The binding site on the ribonuclease VapC poses a mixed chemical problem: a binder must cover nonpolar side chains on the target's helices while satisfying the charged residues and exposed backbone around them. The starting design is a 70-residue helical minibinder. Every structure and binding outcome here is a computed prediction, with no experimental affinity measurement behind it.

Target sequence: MIAVDTSTWIGFLQGDGGEDADLLDRALADRQVLMVPVVLTEVLSDPKLPTEVSQTLSELPLIAVEPGYWQRAGELRAKVLGKHRKARLGDALIAQSCIDQGVPLLTRDRDFRAFAEAAGLDLIVGASAD

Starting binder sequence: MEELFERFIESLSEEERRLLAEILFDRRGRRGFFRIVRLLSNYRSLDEDELRRIFRRFAREFARYQRRAQ

Structure prediction before any mutation:
Amino acid sequence: MIAVDTSTWIGFLQGDGGEDADLLDRALADRQVLMVPVVLTEVLSDPKLPTEVSQTLSELPLIAVEPGYWQRAGELRAKVLGKHRKARLGDALIAQSCIDQGVPLLTRDRDFRAFAEAAGLDLIVGASAD
Amino acid sequence: MEELFERFIESLSEEERRLLAEILFDRRGRRGFFRIVRLLSNYRSLDEDELRRIFRRFAREFARYQRRAQ
């Protein structure tokens, strides 16, 4: 099982080339994808997304929001910011969901390396091409 | 799936068939269209009406974004 960040989802749906989008395509065929709560919100924010796609994404297995999640995500973000590294709120929420579930994150975004260094986040970094 | 796709194509106007051909000739358009079709086929039953709706929404977005390719 793997989780996938917002930019990889968007690139996949738009037809972008790249290792990350190709891995997502294969993982979906193998039913190995868990949806991240904040990622679902971000992807569904596109008003032009076909209803059938929105429904299918909403029906993917969703990583649970465990007790203390919000506090742990805030503490994680503070740890990364305290090291003078980039730490977007959305990225901290994504990272914390993956850590709580014990699954790796598929992403094209190297900014997640700061979260991997700060905590037990495993990354699958795939280069985008487009 | 092949019968579904044939019926889908037959349901399109001549203009829509030309637009589908343009999408499928473009590498990004082809990848995006078939990734959506595979996603839906893997996780639900896909029928001709749904495929036609997906194509029409994809075609509108493809036409709007043609000049931003690259």
């Amino acid at each position: 099982m793997i989780a996938v960040d917002t930019s990889t989802w968007i690139g996949f749906l738009q037809g972008d080339g790249g290792e990350d989008a190709d891995l997502l395509d294969r993982a979906l065929a193998d039913r190995q994808v868990l949806m991240v709560p904040v990622v679902l919100t971000e992807v569904l924010s596109d008003p032009k997304l076909p209803t059938e796609v929105s429904q299918t994404l909403s029906e993917l297995p969703l990583i649970a929001v465990e007790p203390g999640y919000w506090q742990r995500a805030g503490e994680l973000r503070a740890k990364v910011l305290g090291k003078h590294r980039k730490a977007r709120l959305g990225d901290a929420l994504i990272a914390q969901s993956c850590i709580d579930q014990g699954v790796p994150l598929l992403t094209r975004d190297r900014d997640f390396r700061a979260f991997a260094e700060a905590a037990g986040l495993d990354l699958i970094v795939g280069a985008s091409a487009d | 799936m092949e019968e579904l796709f044939e019926r889908f194509i037959e349901s399109l106007s001549e203009e829509e068939r030309r637009l589908l051909a343009e999408i499928l000739f473009d590498r990004r358009g082809r990848r995006g269209f078939f990734r959506i079709v595979r996603l839906l086929s893997n996780y639900r039953s896909l029928d001709e009406d749904e495929l036609r709706r997906i194509f029409r929404r994809f075609a509108r977005e493809f036409a709007r974004y043609q000049r931003r390719a690259q």

Initially, binder helix 3 lays L39, L40 and Y43 against the target's helices and directs arginines toward target D16, D22, D25 and D130. Binder helix 4 runs past target K48, P50 and E52.

## Round 1

With R to Y at position 38, L to W at position 39 and R to L at position 57, predicted binding trails that of the starting baseline. Binder W39 extends the leucine's packing on target L28 and T56 to W9, F12, V53 and L57. However, Y38 loses the salt bridge to target D25, L57 loses the hydrogen bond to the target K48 backbone, and binder R31 parts from target D130. These polar losses may outweigh the added packing.

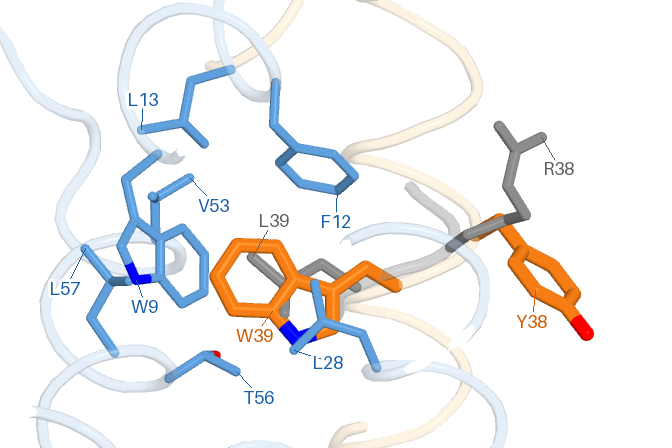
L to W at position 39 and R to Y at position 38 near target W9, F12 and L28, with old side chains gray, new ones orange and target residues blue. Throughout, dashed lines are the polar contacts of just the one model drawn; the description keeps to bonds found in a majority of the models.

## Round 2

For R to P at position 44 and R to A at position 57, predicted affinity is sharply down. The arginines touch target E52, K48 and P50 in the baseline, but the variant cannot be placed reliably. Proline may distort the binder loop, although no dependable contacts are available to check this. The starting design remains the baseline.

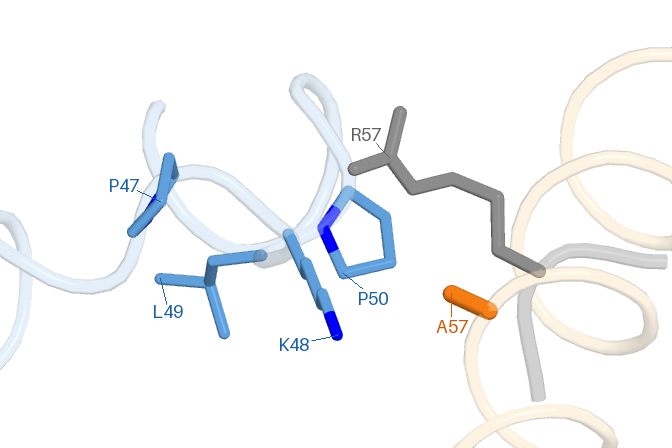
R to A at position 57, with target P47, K48, L49 and P50.

## Round 3

The binder bearing R to N at position 35 and R to E at position 57 is predicted to engage the target more tightly than the baseline does. N35 keeps the packing and backbone hydrogen bond with target F12, while giving up D16 and D22. E57 stays against target P50 without the bond to K48. Binder R44 gains hydrogen bonds to target Q55 and the E52 backbone. Less positive charge near target K48 may help, but neither mutation is tested alone. Both enter the baseline.

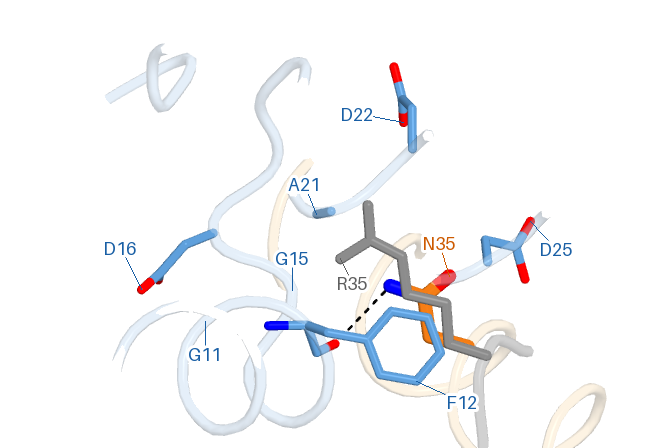
R to N at position 35, with target F12, D16 and D22.

## Round 4

I to F at position 36 and L to I at position 40 bring predicted binding down from the baseline. F36 turns a marginal contact into packing on target L13, P50 and V53, and I40 retains target E52 and V53. Meanwhile, binder R44 loses its hold on target E52 and Q55, and binder E57 gains a backbone hydrogen bond to target T51 but approaches the like-charged E52. The contacts do not single out a cause.

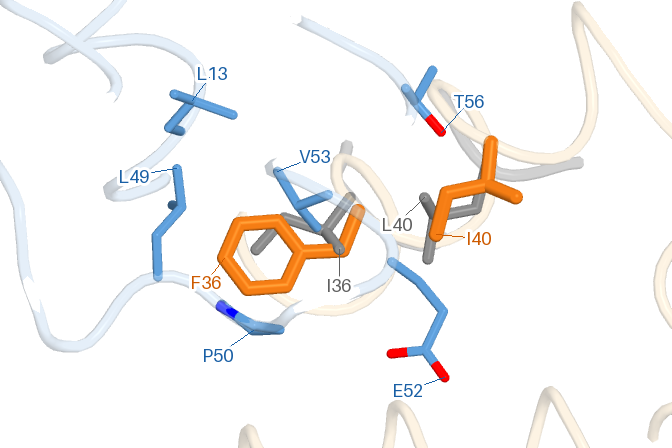
L to I at position 40 and I to F at position 36, with target L13, P50, E52 and V53.

## Round 5

Modelled binding by the variant with I to M at position 36 and N to S at position 42 falls short of the baseline's. M36 settles against target L13, P50 and V53. S42 preserves the backbone hydrogen bond to target R31 and adds a bond to the target L28 backbone. Binder I54 leaves target P50, but otherwise the contacts look favorable and explain the decline poorly.

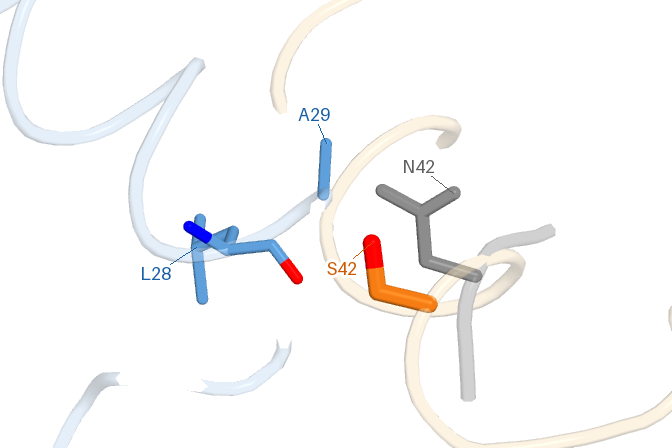
N to S at position 42, with target L28 and A29.

## Round 6

For N to L at position 35 and R to V at position 44, computed affinity drops steeply. In the baseline, these residues hydrogen-bond to the backbones of target F12 and E52 and to Q55. Neither replacement side chain can form such bonds, which is a plausible cause, although the variant's placement is too uncertain to show new contacts.

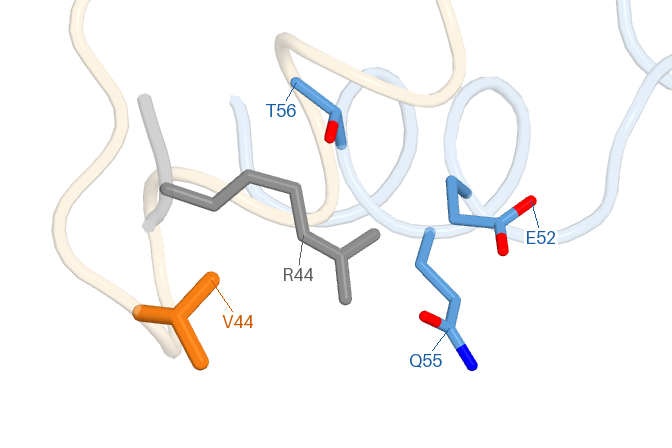
R to V at position 44, laid onto the earlier design's pose, with target E52, Q55 and T56.

## Round 7

Carrying R to K at positions 27 and 28 and L to V at position 40, the binder is expected to engage about as tightly as the baseline. Position 27 has no lasting target contact either way. K28 loses the hydrogen bond to target Q14 but keeps the D16 salt bridge, and the smaller V40 still reaches target E52 and V53. Charge and packing appear sufficiently conserved. The round 3 baseline stands.

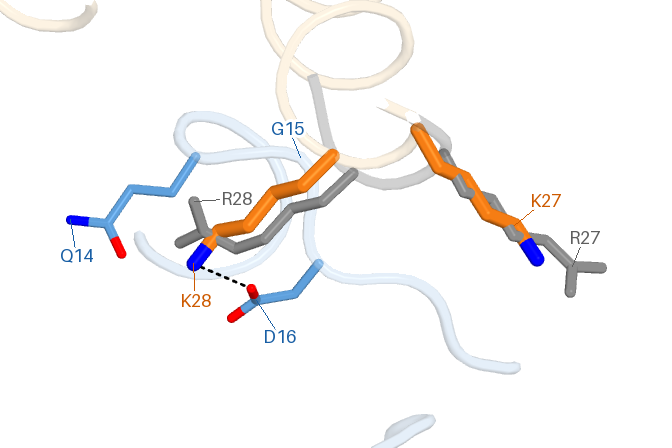
R to K at positions 28 and 27, with target Q14, G15 and D16.

## Round 8

G to A at position 32, F to Y at position 58 and R to K at position 64 lower predicted binding relative to the baseline. A32 rests on target Q14, which glycine only grazes. Y58 loses a faint contact with target L13, and K64 no longer sits near the like-charged target K48. Binder I54 also slips off target P50. These small changes offer no clear explanation.

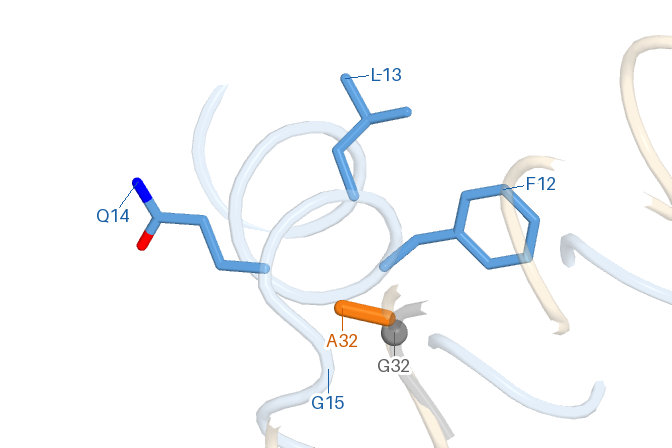
G to A at position 32, with target F12, L13, Q14 and G15.

## Round 9

With G to S at position 32, I to M at position 36 and L to V at position 40, predicted binding surpasses that of the baseline. S32 replaces glycine's glancing contacts with a hydrogen bond to the target L13 backbone and packing on Q14. Flexible M36 covers target L13, P50 and V53, V40 retains E52 and V53, and binder L39 now reaches target W9 and L57.

M36 and V40 each appear earlier in variants that bring no gain, so the benefit may come from the serine hydroxyl or from the three fitting together along one helical face. All three enter the baseline.

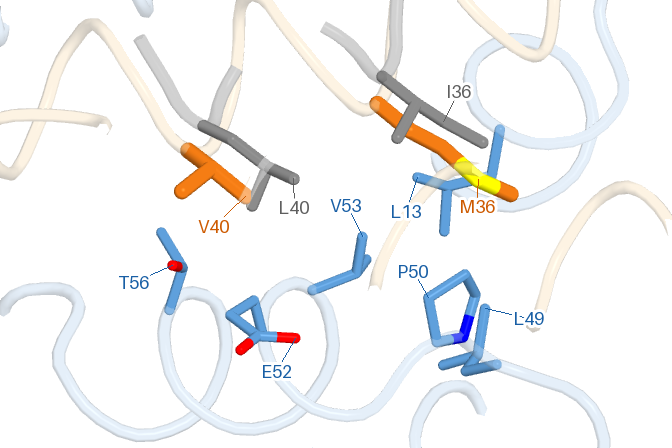
L to V at position 40 and I to M at position 36, with target L13, P50, E52 and V53.

## Round 10

For R to K at positions 17 and 27, predicted affinity is essentially flat. Neither position holds a steady contact with the target before or after, and both keep their positive charge, so the interface probably registers little change. Neither mutation is retained.

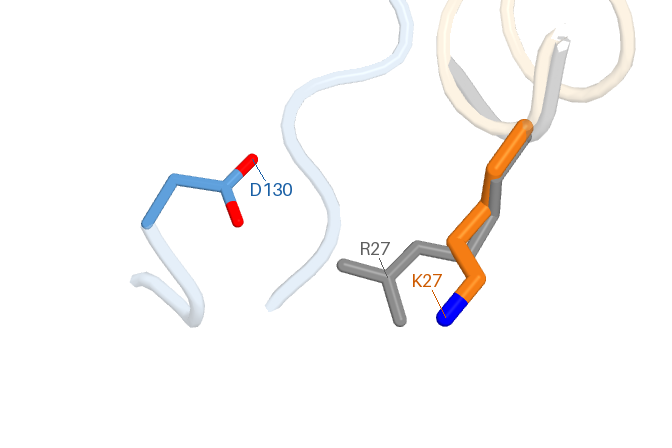
R to K at position 27, with target D130.

## Round 11

The binder bearing R to E at position 28, E to L at position 57 and F to W at position 58 is modelled to engage far less tightly than the baseline. E28 loses the hydrogen bonds to target Q14 and turns the D16 salt bridge into a likely repulsion. Binder L57 still touches target P50 but forfeits the hydrogen bonds that E57 now makes to target T51. W58 only brushes the target and seems to offer little compensation.

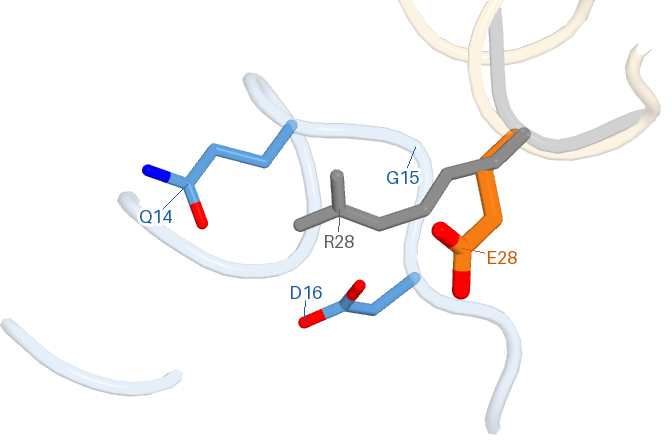
R to E at position 28, with target Q14, G15 and D16.

## Round 12

R to K at position 38 and L to S at position 39 send predicted binding far below the baseline. No trustworthy bound arrangement emerges. Lysine could in principle preserve the salt bridge to target D25, whereas a small, polar serine is a poor substitute for leucine against target W9, L28, T56 and L57. Position 39 is thus the likelier cause, though it is not isolated.

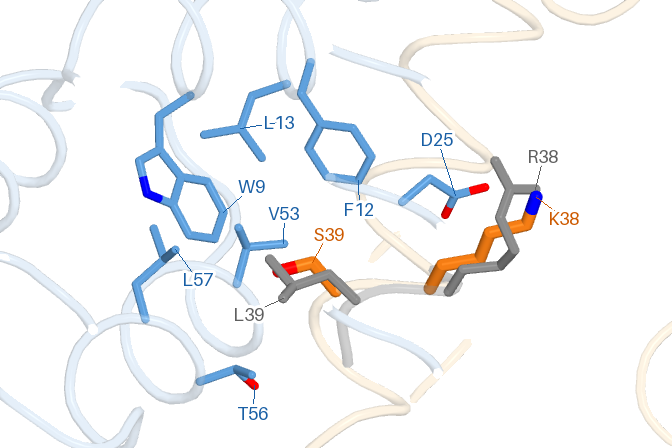
L to S at position 39 and R to K at position 38, laid onto the earlier design's pose, with target W9, D25, T56 and L57.

## Round 13

Computed binding with A to E at position 21 and R to K at position 28 resembles that of the baseline, which is kept. Position 21, on binder helix 2, makes no stable target contact in either form. K28 gives up the hydrogen bonds to target Q14 but retains packing on Q14 and G15 and the D16 salt bridge, suggesting that charge matters more than those bonds.

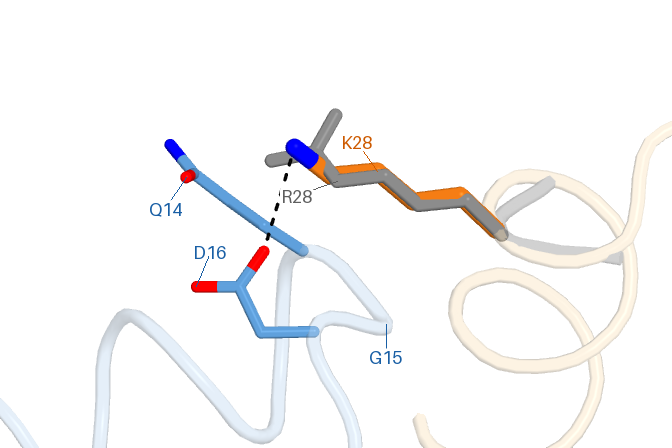
R to K at position 28, with target Q14, G15 and D16.

## Round 14

For R to K at position 28 and A to Q at position 69, expected affinity stays about level, and the baseline is unchanged. Here K28 leaves target Q14 altogether while holding G15 and D16, again consistent with the salt bridge being its main contribution. Position 69, near the binder's C terminus, engages the target steadily with neither residue.

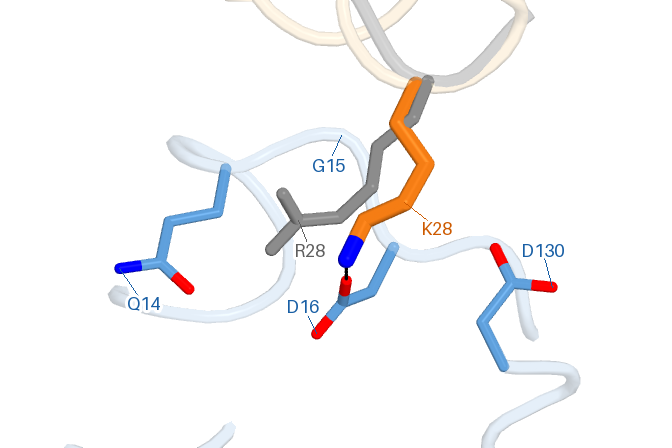
R to K at position 28, with target Q14, G15, D16 and D130.

## Round 15

With R to L at position 28, N to L at position 35 and E to F at position 50, the binder is predicted to hold the target much less tightly than the baseline does. Binder L28 loses the bonds to target Q14 and D16, and L35 touches target F12 without bonding to its backbone. F50 removes a like-charge pairing with target E52, but that relief apparently cannot offset leaving polar target groups without partners.

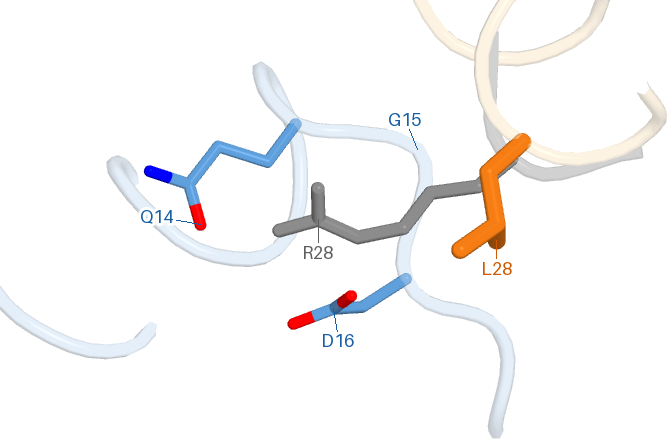
R to L at position 28, with target Q14, G15 and D16.

## Round 16

R to N at position 38, L to I at position 39 and E to Y at position 57 leave modelled binding greatly reduced against the baseline. N38 loses the salt bridge to target D25. I39 keeps target T56 but trades W9, L28 and L57 for F12, perhaps because it branches closer to the backbone. Y57 lies against target K48 and P50 without the hydrogen bonds to T51, and binder I54 and E61 also lose packing. Any of these losses could contribute.

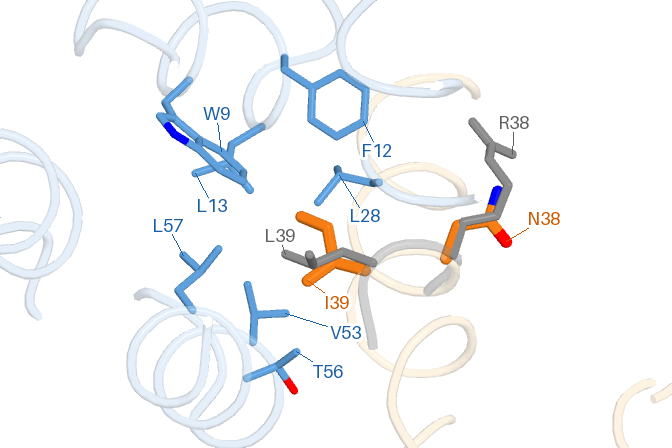
L to I at position 39 and R to N at position 38, with target W9, F12, L28, T56 and L57.

## The resulting design and what the predictions favor

The round 9 design is the best overall, with predicted binding far better than at the start. It carries G to S at position 32, R to N at position 35, I to M at position 36, L to V at position 40 and R to E at position 57.

Final binder sequence: MEELFERFIESLSEEERRLLAEILFDRRGRRSFFNMVRLVSNYRSLDEDELRRIFREFAREFARYQRRAQ

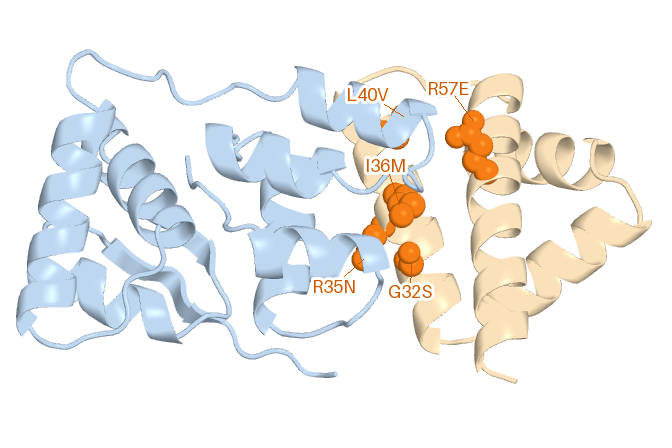
The whole final complex, with the target pale blue, the binder pale orange and side chains that differ from the start as orange spheres.

The predictions favor a nonpolar center on binder helix 3: leucine at position 39 against target W9, L28, T56 and L57, with methionine at 36 and valine at 40 around target V53. Binder Y43 and R31 also supply contacts but are never varied.

Around this center, they favor arginine or lysine at position 28 for target D16, arginine at 38 for target D25, and small hydrogen-bonding side chains, S32 and N35, for the backbone of target L13 and F12. Binder R44 and E57 provide partners for target Q55 and T51.

Because mutations are always combined, these individual preferences remain inferences. The predictions argue against an acidic or nonpolar residue at position 28, leucine at 35, a change of size or branching at 39, and replacing the polar partners at 38, 44 and 57 with hydrophobic side chains.